The target was the putative catalytic core domain-containing protein of a bacterial NTP pyrophosphohydrolase, MazG.

Target sequence: MKKFDSNYKLLEDMYRDGYFPNFLVDKVKNLVQEVITLLETGERDLENIQRKFDEMTLAINDLEEEFEENDSELETAARESIGETVAYILEWFDIDIDVETAISEREW

Starting nanobody, numbered sequentially rather than by an antibody scheme: QVQLQESGGGLVQSGGSLRLSCAASRNILILKEIGWYRQAPGNQRELVASISRRGITNYVDSVKGRFTISRDIAENTVYLQMNSLNPEDTAVYYCKGINTFARPPKTYWGKGTQVTVSS

Folding the sequences together gives this model.
Amino acid sequence: MKKFDSNYKLLEDMYRDGYFPNFLVDKVKNLVQEVITLLETGERDLENIQRKFDEMTLAINDLEEEFEENDSELETAARESIGETVAYILEWFDIDIDVETAISEREW
Amino acid sequence: QVQLQESGGGLVQSGGSLRLSCAASRNILILKEIGWYRQAPGNQRELVASISRRGITNYVDSVKGRFTISRDIAENTVYLQMNSLNPEDTAVYYCKGINTFARPPKTYWGKGTQVTVSS
């Protein structure tokens, strides 16, 4: 079973940007990690993988209110950081799903 | 912001080869598509070849079989291998990237690199 890249820093650009509270970026990171954990088990059924990304994306949608309450927002920099992270995961595990399809349930 | 920088242009004899590079300032997987365009004097800028985020390539008919677009994701670089060059390939070659995570989507262009093919 392939393990994810231990050197890749998830959501690095969001952590570097003081506009995003770290405790909220941690919540996004944990949601992304759940997909990584599934892929590390050897899951390769594209429908199951897409369903897991949908769960992740919908949960991130639910965090939008928390970001707003903390004078923050899931805006272009966040979209790019999350998109880049998901694209890297898909490439690392050789999953034949484009990142825009993977996170298509996003409201951000 | 994504910055794109082309290199590898120059003067080459007809039938020769060149390899162009387009270095990106951040991970090229943020770009939905990245590609090579060219512009000869007096002409409009035209697509030459493109590669999607998933690695799907597209070529204009006039370069099929002679040019190959490729990438090195770890180096954030896209290449254009140009073989069997002829004088009609003389142009400034530009790298273009499209970021659809920006709202509105943003297009980035490099400054271009001159390719001159002598007869």
């Amino acid at each position: 079973m392939k393990k994810f890249d231990s050197n890749y820093k998830l959501l690095e650009d969001m952590y570097r940007d003081g506009y995003f509270p770290n405790f909220l970026v941690d919540k996004v990171k944990n949601l992304v990690q759940e997909v990584i954990t599934l892929l590390e088990t050897g899951e390769r059924d594209l429908e199951n993988i897409q369903r897991k990304f949908d769960e992740m994306t919908l949960a991130i949608n639910d965090l939008e209110e928390e970001f707003e309450e903390n004078d923050s927002e899931l805006e272009t920099a966040a979209r790019e950081s999350i998109g880049e992270t998901v694209a890297y995961i898909l490439e690392w595990f050789d999953i034949d799903i484009d990142v825009e399809t993977a996170i298509s349930e996003r409201e951000w | 912001q994504v910055q794109l920088q082309e290199s590898g242009g120059g003067l080459v004899q007809s039938g020769g080869s060149l390899r162009l590079s387009c270095a990106a300032s951040r991970n090229i997987l943020i770009l939905k598509e990245i590609g090579w365009y060219r512009q000869a004097p007096g002409n409009q800028r035209e697509l030459v070849a493109s590669i999607s985020r998933r690695g799907i390539t597209n070529y204009v008919d006039s370069v099929k079989g002679r040019f190959t677009i490729s990438r090195d994701i770890a180096e954030n670089t896209v290449y254009l291998q140009m073989n069997s060059l002829n004088p009609e390939d003389t142009a400034v070659y530009y790298c273009k990237g499209i970021n659809t995570f920006a709202r509105p989507p943003k297009t980035y262009w490099g400054k271009g690199t001159q390719v001159t093919v002598s007869s």

All structures and effects on binding described here were computed, not measured.

## Trial 1: Phe101Pro/Arg103Pro

In the binder's CDR3, Phe101 made a backbone hydrogen bond to target Arg79 and packed against Arg79, Glu80, Gly83, Val99 and Glu100. Binder Arg103 rested on target Arg79 and hydrogen-bonded to the Trp108 backbone. Predicted binding after Phe101Pro/Arg103Pro was greatly reduced, and the starting sequence remained the working design. No reliable pose emerged. Proline restricts the backbone and lacks an amide hydrogen, so either change could have disrupted the loop.

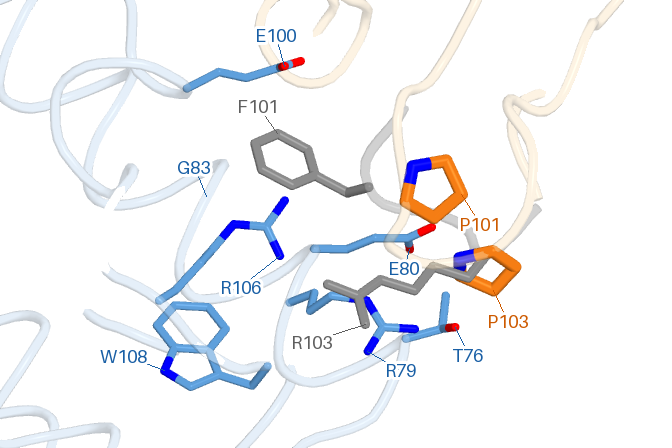
Phe101Pro/Arg103Pro laid onto the earlier pose near target Arg79, Glu80 and Trp108, with old side chains gray, new ones orange and target residues blue. The close-ups each come from a single predicted structure, whose polar contacts are dashed; the description keeps to bonds found in a majority of the models.

## Trial 2: Asn27Ser

Binder Asn27, in CDR1, lay against target Glu84. With Asn27Ser, predicted binding was far better, and this became the working design. Serine kept the contact, while binder Leu29 gained target Tyr88 and binder Ile30 lost target Glu80. The smaller side chain may have let CDR1 settle more comfortably against the helix.

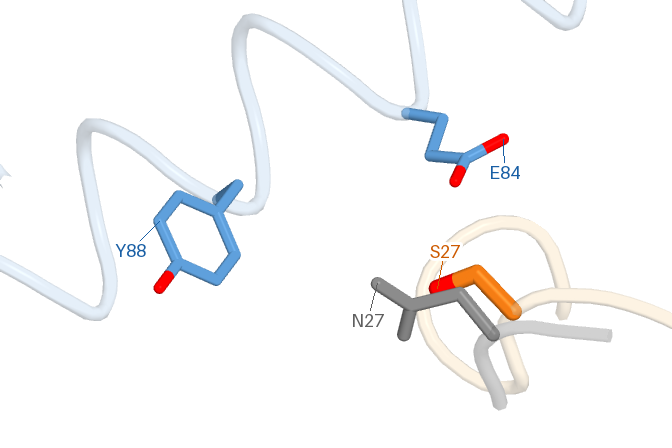
Asn27Ser with target Glu84 and Tyr88.

## Trial 3: Ser52Thr

Binder Ser52, in CDR2, had no stable contact with the target. The Ser52Thr variant was judged about equivalent to the working design in predicted binding and was not kept. Threonine made no lasting contact either, so its extra methyl group probably had little to affect.

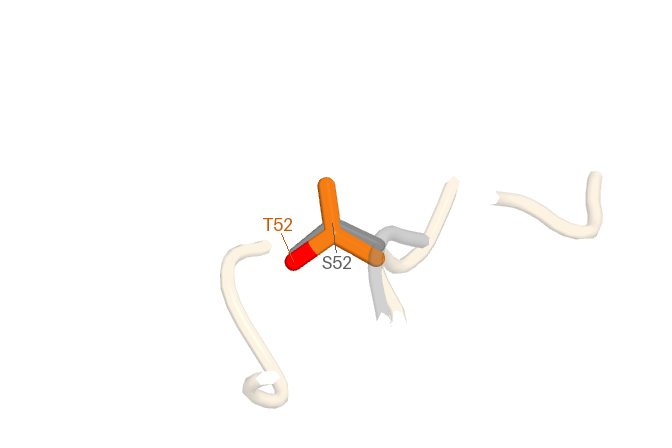
Ser52Thr, with no target residue close enough to draw.

## Trial 4: Thr107Ser

Binder Thr107, in CDR3, did not consistently touch the target. The computed effect of Thr107Ser on binding was negligible, and the working design stood. Serine likewise stayed clear of the interface, which probably explained the tolerance.

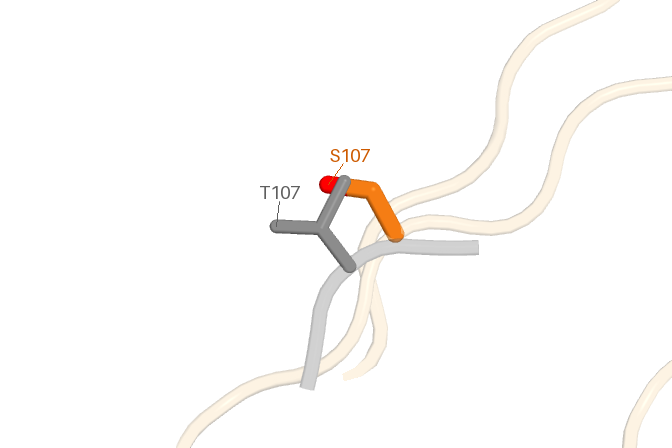
Thr107Ser, with no target residue within drawing range.

## Trial 5: Leu29Ile

Binder Leu29, in CDR1, packed against target Ala87 and Tyr88. When Leu29Ile was introduced, the complex was predicted to be much weaker, and leucine was retained. Isoleucine touched the same residues, but binder Ile73 lost target Glu91, while binder Ile30 and Phe101 picked up target Glu80 and Arg106, respectively. Branching closer to the backbone may have shifted how the binder sat.

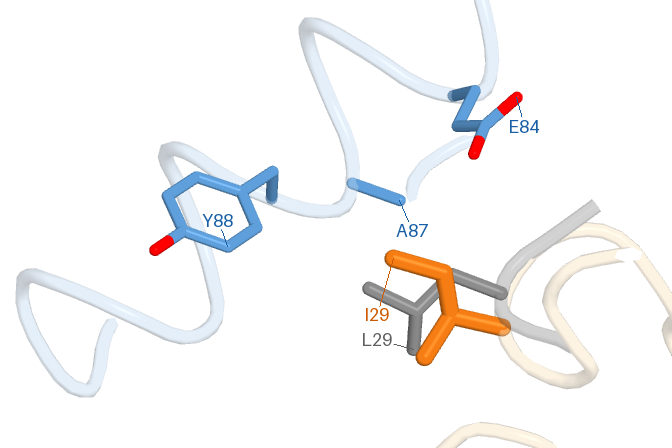
Leu29Ile beside target Glu84, Ala87 and Tyr88.

## Trial 6: Phe101Leu

Binder Phe101 spanned the target surface from Arg79 to Val99 and Glu100. As far as predicted binding went, Phe101Leu was detrimental, and it was dropped. Leucine still touched target Gly83 and Glu100 and made backbone hydrogen bonds to Glu100 and Arg106, but it lost Arg79, Glu80 and Val99. Binder Arg103 also left target Arg79. The broad aromatic ring apparently filled this site better.

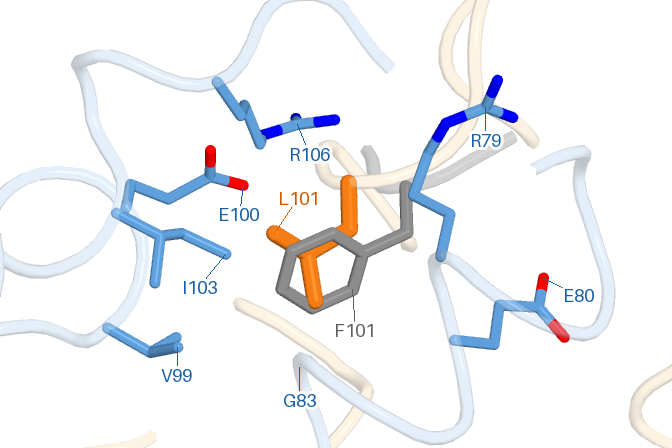
Phe101Leu among target Arg79, Glu80, Gly83, Val99, Glu100 and Arg106.

## Trial 7: Ser27Asn/Thr107Ser

Binder Ser27 touched target Glu84, while binder Thr107 had no regular partner. Binding after Ser27Asn/Thr107Ser was predicted to fall sharply, so neither change was kept. Asn27 still met Glu84, but binder Leu29 traded target Tyr88 for Glu91, and binder Ile30 regained target Glu80. Since Thr107Ser alone had been neutral, reversing the change from trial 2 was the likely cause.

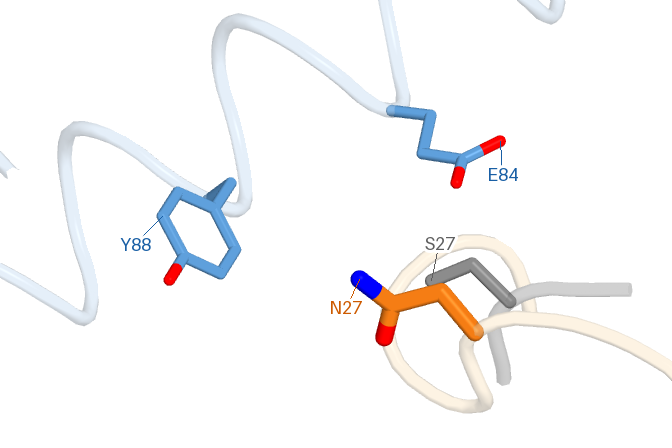
Ser27Asn with target Glu84 and Tyr88.

## Trial 8: Arg103Leu

Binder Arg103 packed on target Arg79 and bonded to the Trp108 backbone, but lay near the like charges of target Arg79 and Arg106. Under Arg103Leu, modelled binding was essentially unaffected, and arginine stayed. Leucine kept the Arg79 packing, and binder Ile30 moved from target Glu84 to Glu80. Relief of repulsion may have offset the lost hydrogen bond.

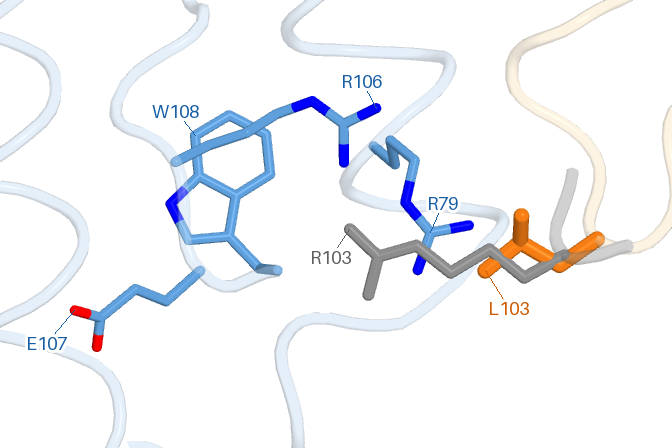
Arg103Leu near target Arg79, Arg106 and Trp108.

## Trial 9: Ser27Gln

Binder Ser27 had target Glu84 as its only partner. Compared with the working design, the Ser27Gln variant was predicted to bind far worse and was discarded. Glutamine kept Glu84 and also packed against and hydrogen-bonded to target Tyr8. Binder Leu29 and Ile30 regained target Glu91 and Glu80, their partners when asparagine was present. Despite the added contacts, a larger side chain seemed to seat CDR1 less well.

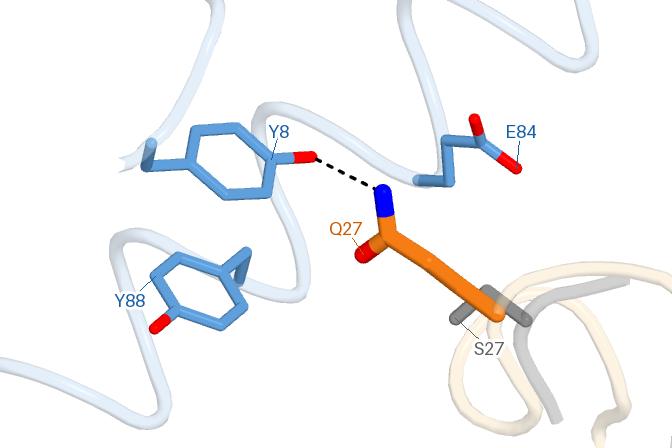
Ser27Gln with target Tyr8, Glu84 and Tyr88.

## Trial 10: Arg53Ser

Binder Arg53, in CDR2, formed salt bridges with target Asp98 and Glu100 and packed against Val99. The predicted effect of Arg53Ser was a large decrease in binding, leaving the working design as it was. Serine managed only a hydrogen bond to Asp98, probably lacking both the charge and the reach for this acidic patch.

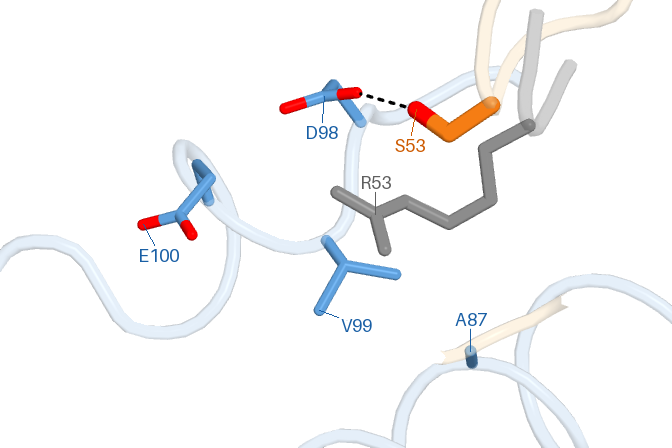
Arg53Ser facing target Asp98, Val99 and Glu100.

## Trial 11: Arg53Lys

The same binder arginine, which bridged target Asp98 and Glu100, was next changed to lysine. With Arg53Lys introduced, the modelled complex was far weaker, and arginine was retained. The variant had no dependable pose. Positive charge alone was apparently insufficient, perhaps because arginine's flat guanidinium group can hydrogen-bond over a wider span than lysine's amine.

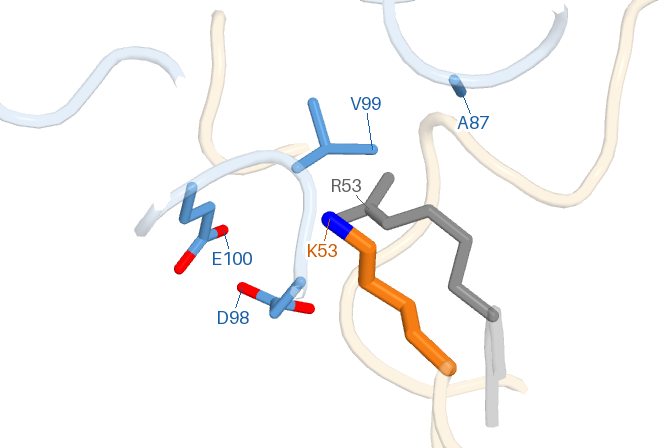
Arg53Lys near target Asp98, Val99 and Glu100.

## Trial 12: Ala102Pro

Binder Ala102, in CDR3, only grazed target Thr76. For predicted binding, Ala102Pro was beneficial, and it entered the working design. Proline packed against Thr76, although the salt bridges from binder Arg26 to target Glu84 and from binder Arg53 to target Glu100 disappeared. The ring may have both filled a small gap and stiffened the loop beside Phe101.

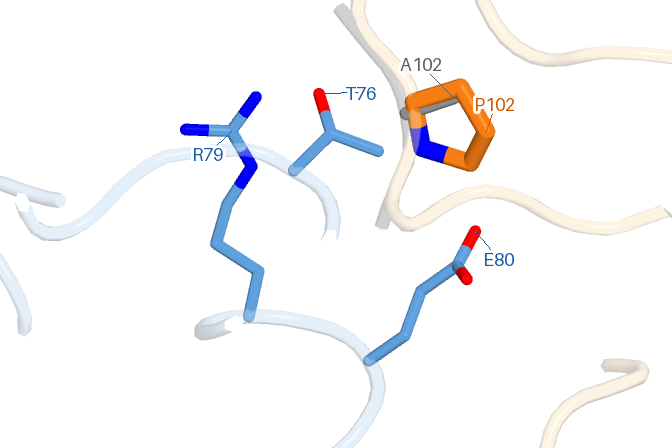
Ala102Pro with target Thr76, Arg79 and Glu80.

## Trial 13: Ser52Thr

Binder Ser52 still lacked a steady target partner in the new working design. Predicted binding after Ser52Thr was again about unchanged, and serine stayed. Threonine remained out of contact, and a shift of binder Ile30 from target Glu84 to Glu80 appeared to matter little.

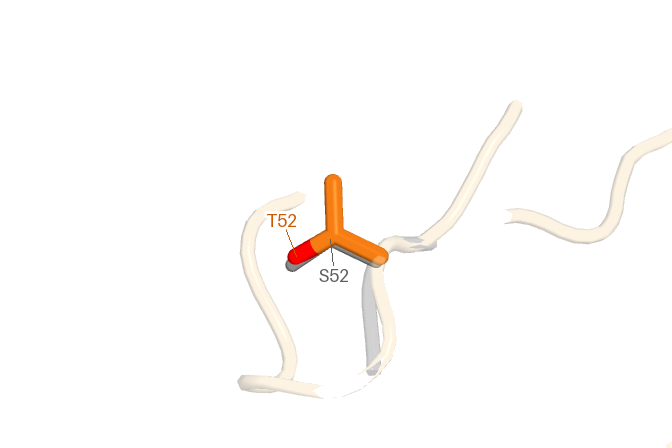
Ser52Thr, with no target residue near enough to show.

## Trial 14: Ile56Ser/Lys106Glu

Neither Ile56 in the binder's CDR2 nor Lys106 in its CDR3 made stable target contacts. Under Ile56Ser/Lys106Glu, computed binding was better, and both changes were carried forward. The new residues also stayed off the target, but binder Arg54 gained a salt bridge to target Glu91 and a hydrogen bond to the Ile95 backbone. The benefit was probably indirect and could not be assigned to either change alone.

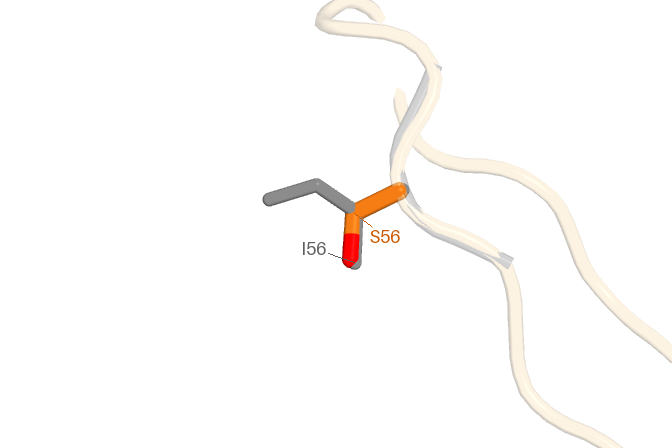
Ile56Ser, with no target residue close enough to draw.

## Trial 15: Ser27Asn/Ser52Thr

Binder Ser27 rested on target Glu84, and binder Ser52 remained outside the interface. The Ser27Asn/Ser52Thr variant was judged worse than the working design in predicted binding and was set aside. Asn27 added a hydrogen bond to Glu84, and binder Arg53 recovered its bridge to target Glu100, so the contacts did not explain the loss. Earlier single changes pointed to asparagine, since Ser52Thr had twice been neutral.

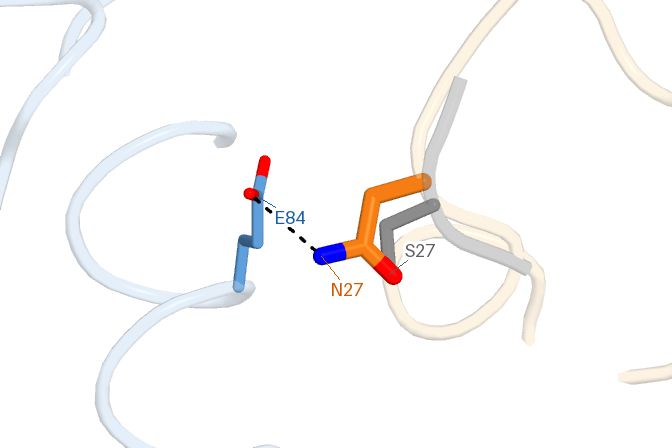
Ser27Asn beside target Glu84.

## Trial 16: Arg26Tyr/Phe101Tyr

Binder Arg26, in CDR1, formed salt bridges with target Asp13 and Glu80, while binder Phe101 lay against target Arg79, Glu80 and Gly83. The computed result of Arg26Tyr/Phe101Tyr was a steep decrease in binding, and both changes were discarded. No trustworthy pose was found. Removing the charge at 26, crowding a hydroxyl into the site at 101, or both could have been responsible.

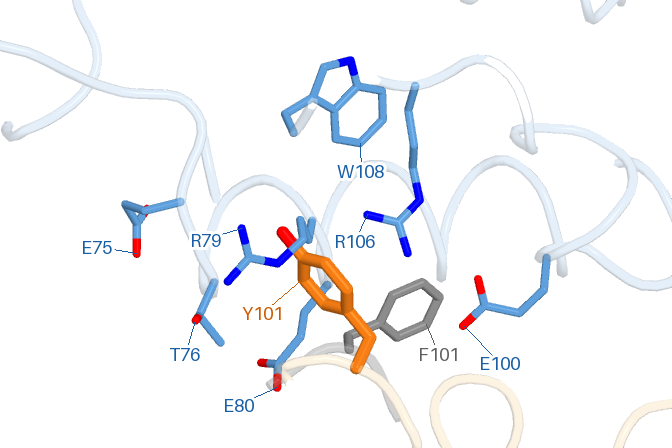
Phe101Tyr laid onto the earlier pose near target Thr76, Arg79, Glu80 and Glu100.

## Trial 17: Arg54Tyr

Binder Arg54, in CDR2, bridged target Glu91 and Asp96, bonded to the Ile95 backbone and packed against Asp96 and Asp98. When Arg54Tyr was introduced, the predicted complex was much weaker, so arginine remained. The variant could not be placed with confidence. A neutral ring probably could not replace a flexible cation among these carboxylates.

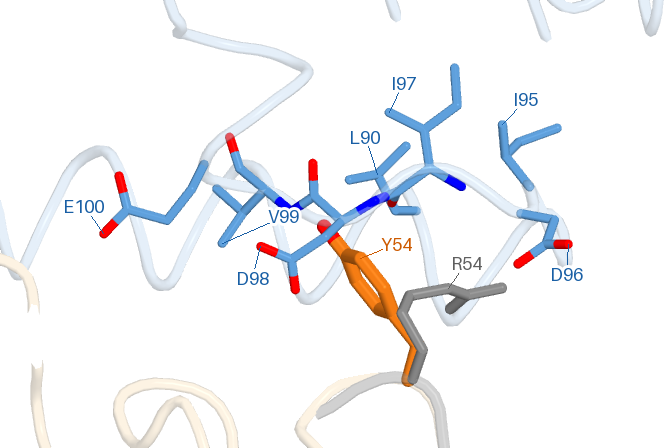
Arg54Tyr laid onto the earlier pose near target Ile95, Asp96 and Asp98.

## Trial 18: Leu29Asn

Binder Leu29 sat on the nonpolar patch formed by target Ala87 and Tyr88. In terms of expected binding, Leu29Asn was strongly detrimental and was not adopted. Its pose was uncertain. Asparagine is polar and isoleucine differently branched, so their results together suggested a need for both leucine's hydrophobicity and its shape.

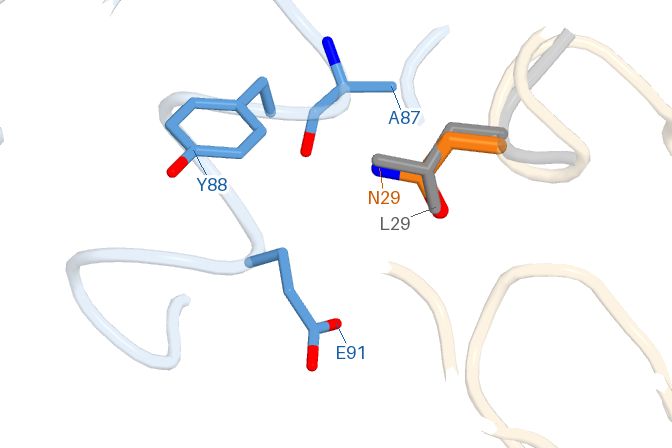
Leu29Asn laid onto the earlier pose beside target Ala87, Tyr88 and Glu91.

## Trial 19: Ser27Asn/Pro102Ala

Binder Ser27 and Pro102 packed against target Glu84 and Thr76, respectively. Predicted binding after Ser27Asn/Pro102Ala was greatly reduced, and the working design was retained. Asn27 kept Glu84, but Ala102 merely brushed target Thr76 and Arg79. Binder Leu29 lost target Tyr88, and binder Arg71 lost a salt bridge to target Glu91. The bridges lost in trial 12 returned without compensating. Both changes undid earlier gains, so both probably contributed.

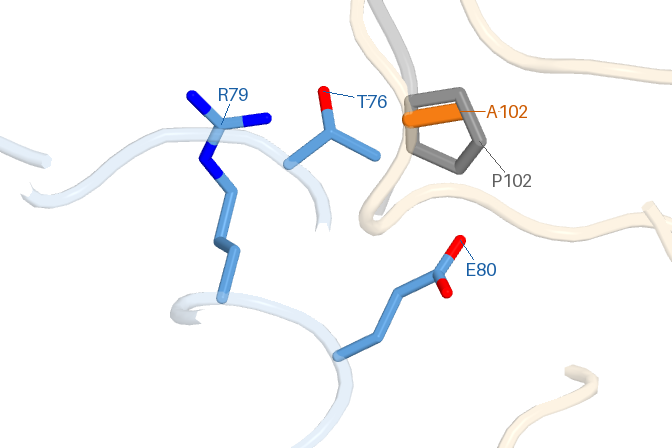
Pro102Ala with target Thr76, Arg79 and Glu80.

## What the target wants from a binder

The best design carried Asn27Ser/Ile56Ser/Ala102Pro/Lys106Glu. It was predicted to bind far better than the starting nanobody, with a confidently modelled interface.

Final sequence: QVQLQESGGGLVQSGGSLRLSCAASRSILILKEIGWYRQAPGNQRELVASISRRGSTNYVDSVKGRFTISRDIAENTVYLQMNSLNPEDTAVYYCKGINTFPRPPETYWGKGTQVTVSS

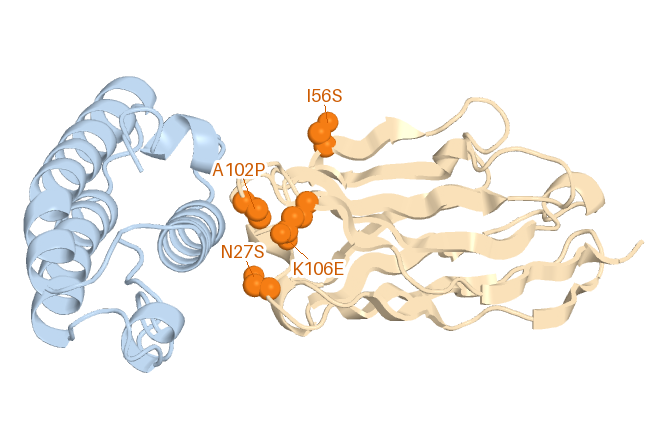
The final complex, with the target pale blue, the binder pale orange and side chains that differ from the start as orange spheres.

The predictions favored arginines facing this largely acidic surface. Binder Arg53 paired with target Asp98, and binder Arg54 with target Glu91 and Asp96. Binder Arg26 reached target Asp13 and Glu80, although it was never changed alone. Supporting contacts, not tested directly, ran from framework Arg71 and Ile73 to target Glu91, and from binder Asn99 and Thr100 to target Glu80 and Glu100, respectively.

Against the target's helices, the predictions favored closely fitted shapes: a small serine at binder position 27 beside Glu84, leucine at 29 on Ala87 and Tyr88, phenylalanine at 101 over Arg79, Glu80 and Gly83, and proline at 102 on Thr76. Binder positions 52, 103 and 107 tolerated threonine, leucine and serine, respectively, while Ser56 and Glu106 were favored as a pair.

The changes to avoid, by prediction, were larger amides at 27, isoleucine or asparagine at 29, serine or even lysine at 53, tyrosine at 54 and leucine at 101, along with the pairs Phe101Pro/Arg103Pro and Arg26Tyr/Phe101Tyr. Extra hydrogen bonds and salt bridges did not reliably improve predicted binding, and how well the loops fitted appeared to matter at least as much.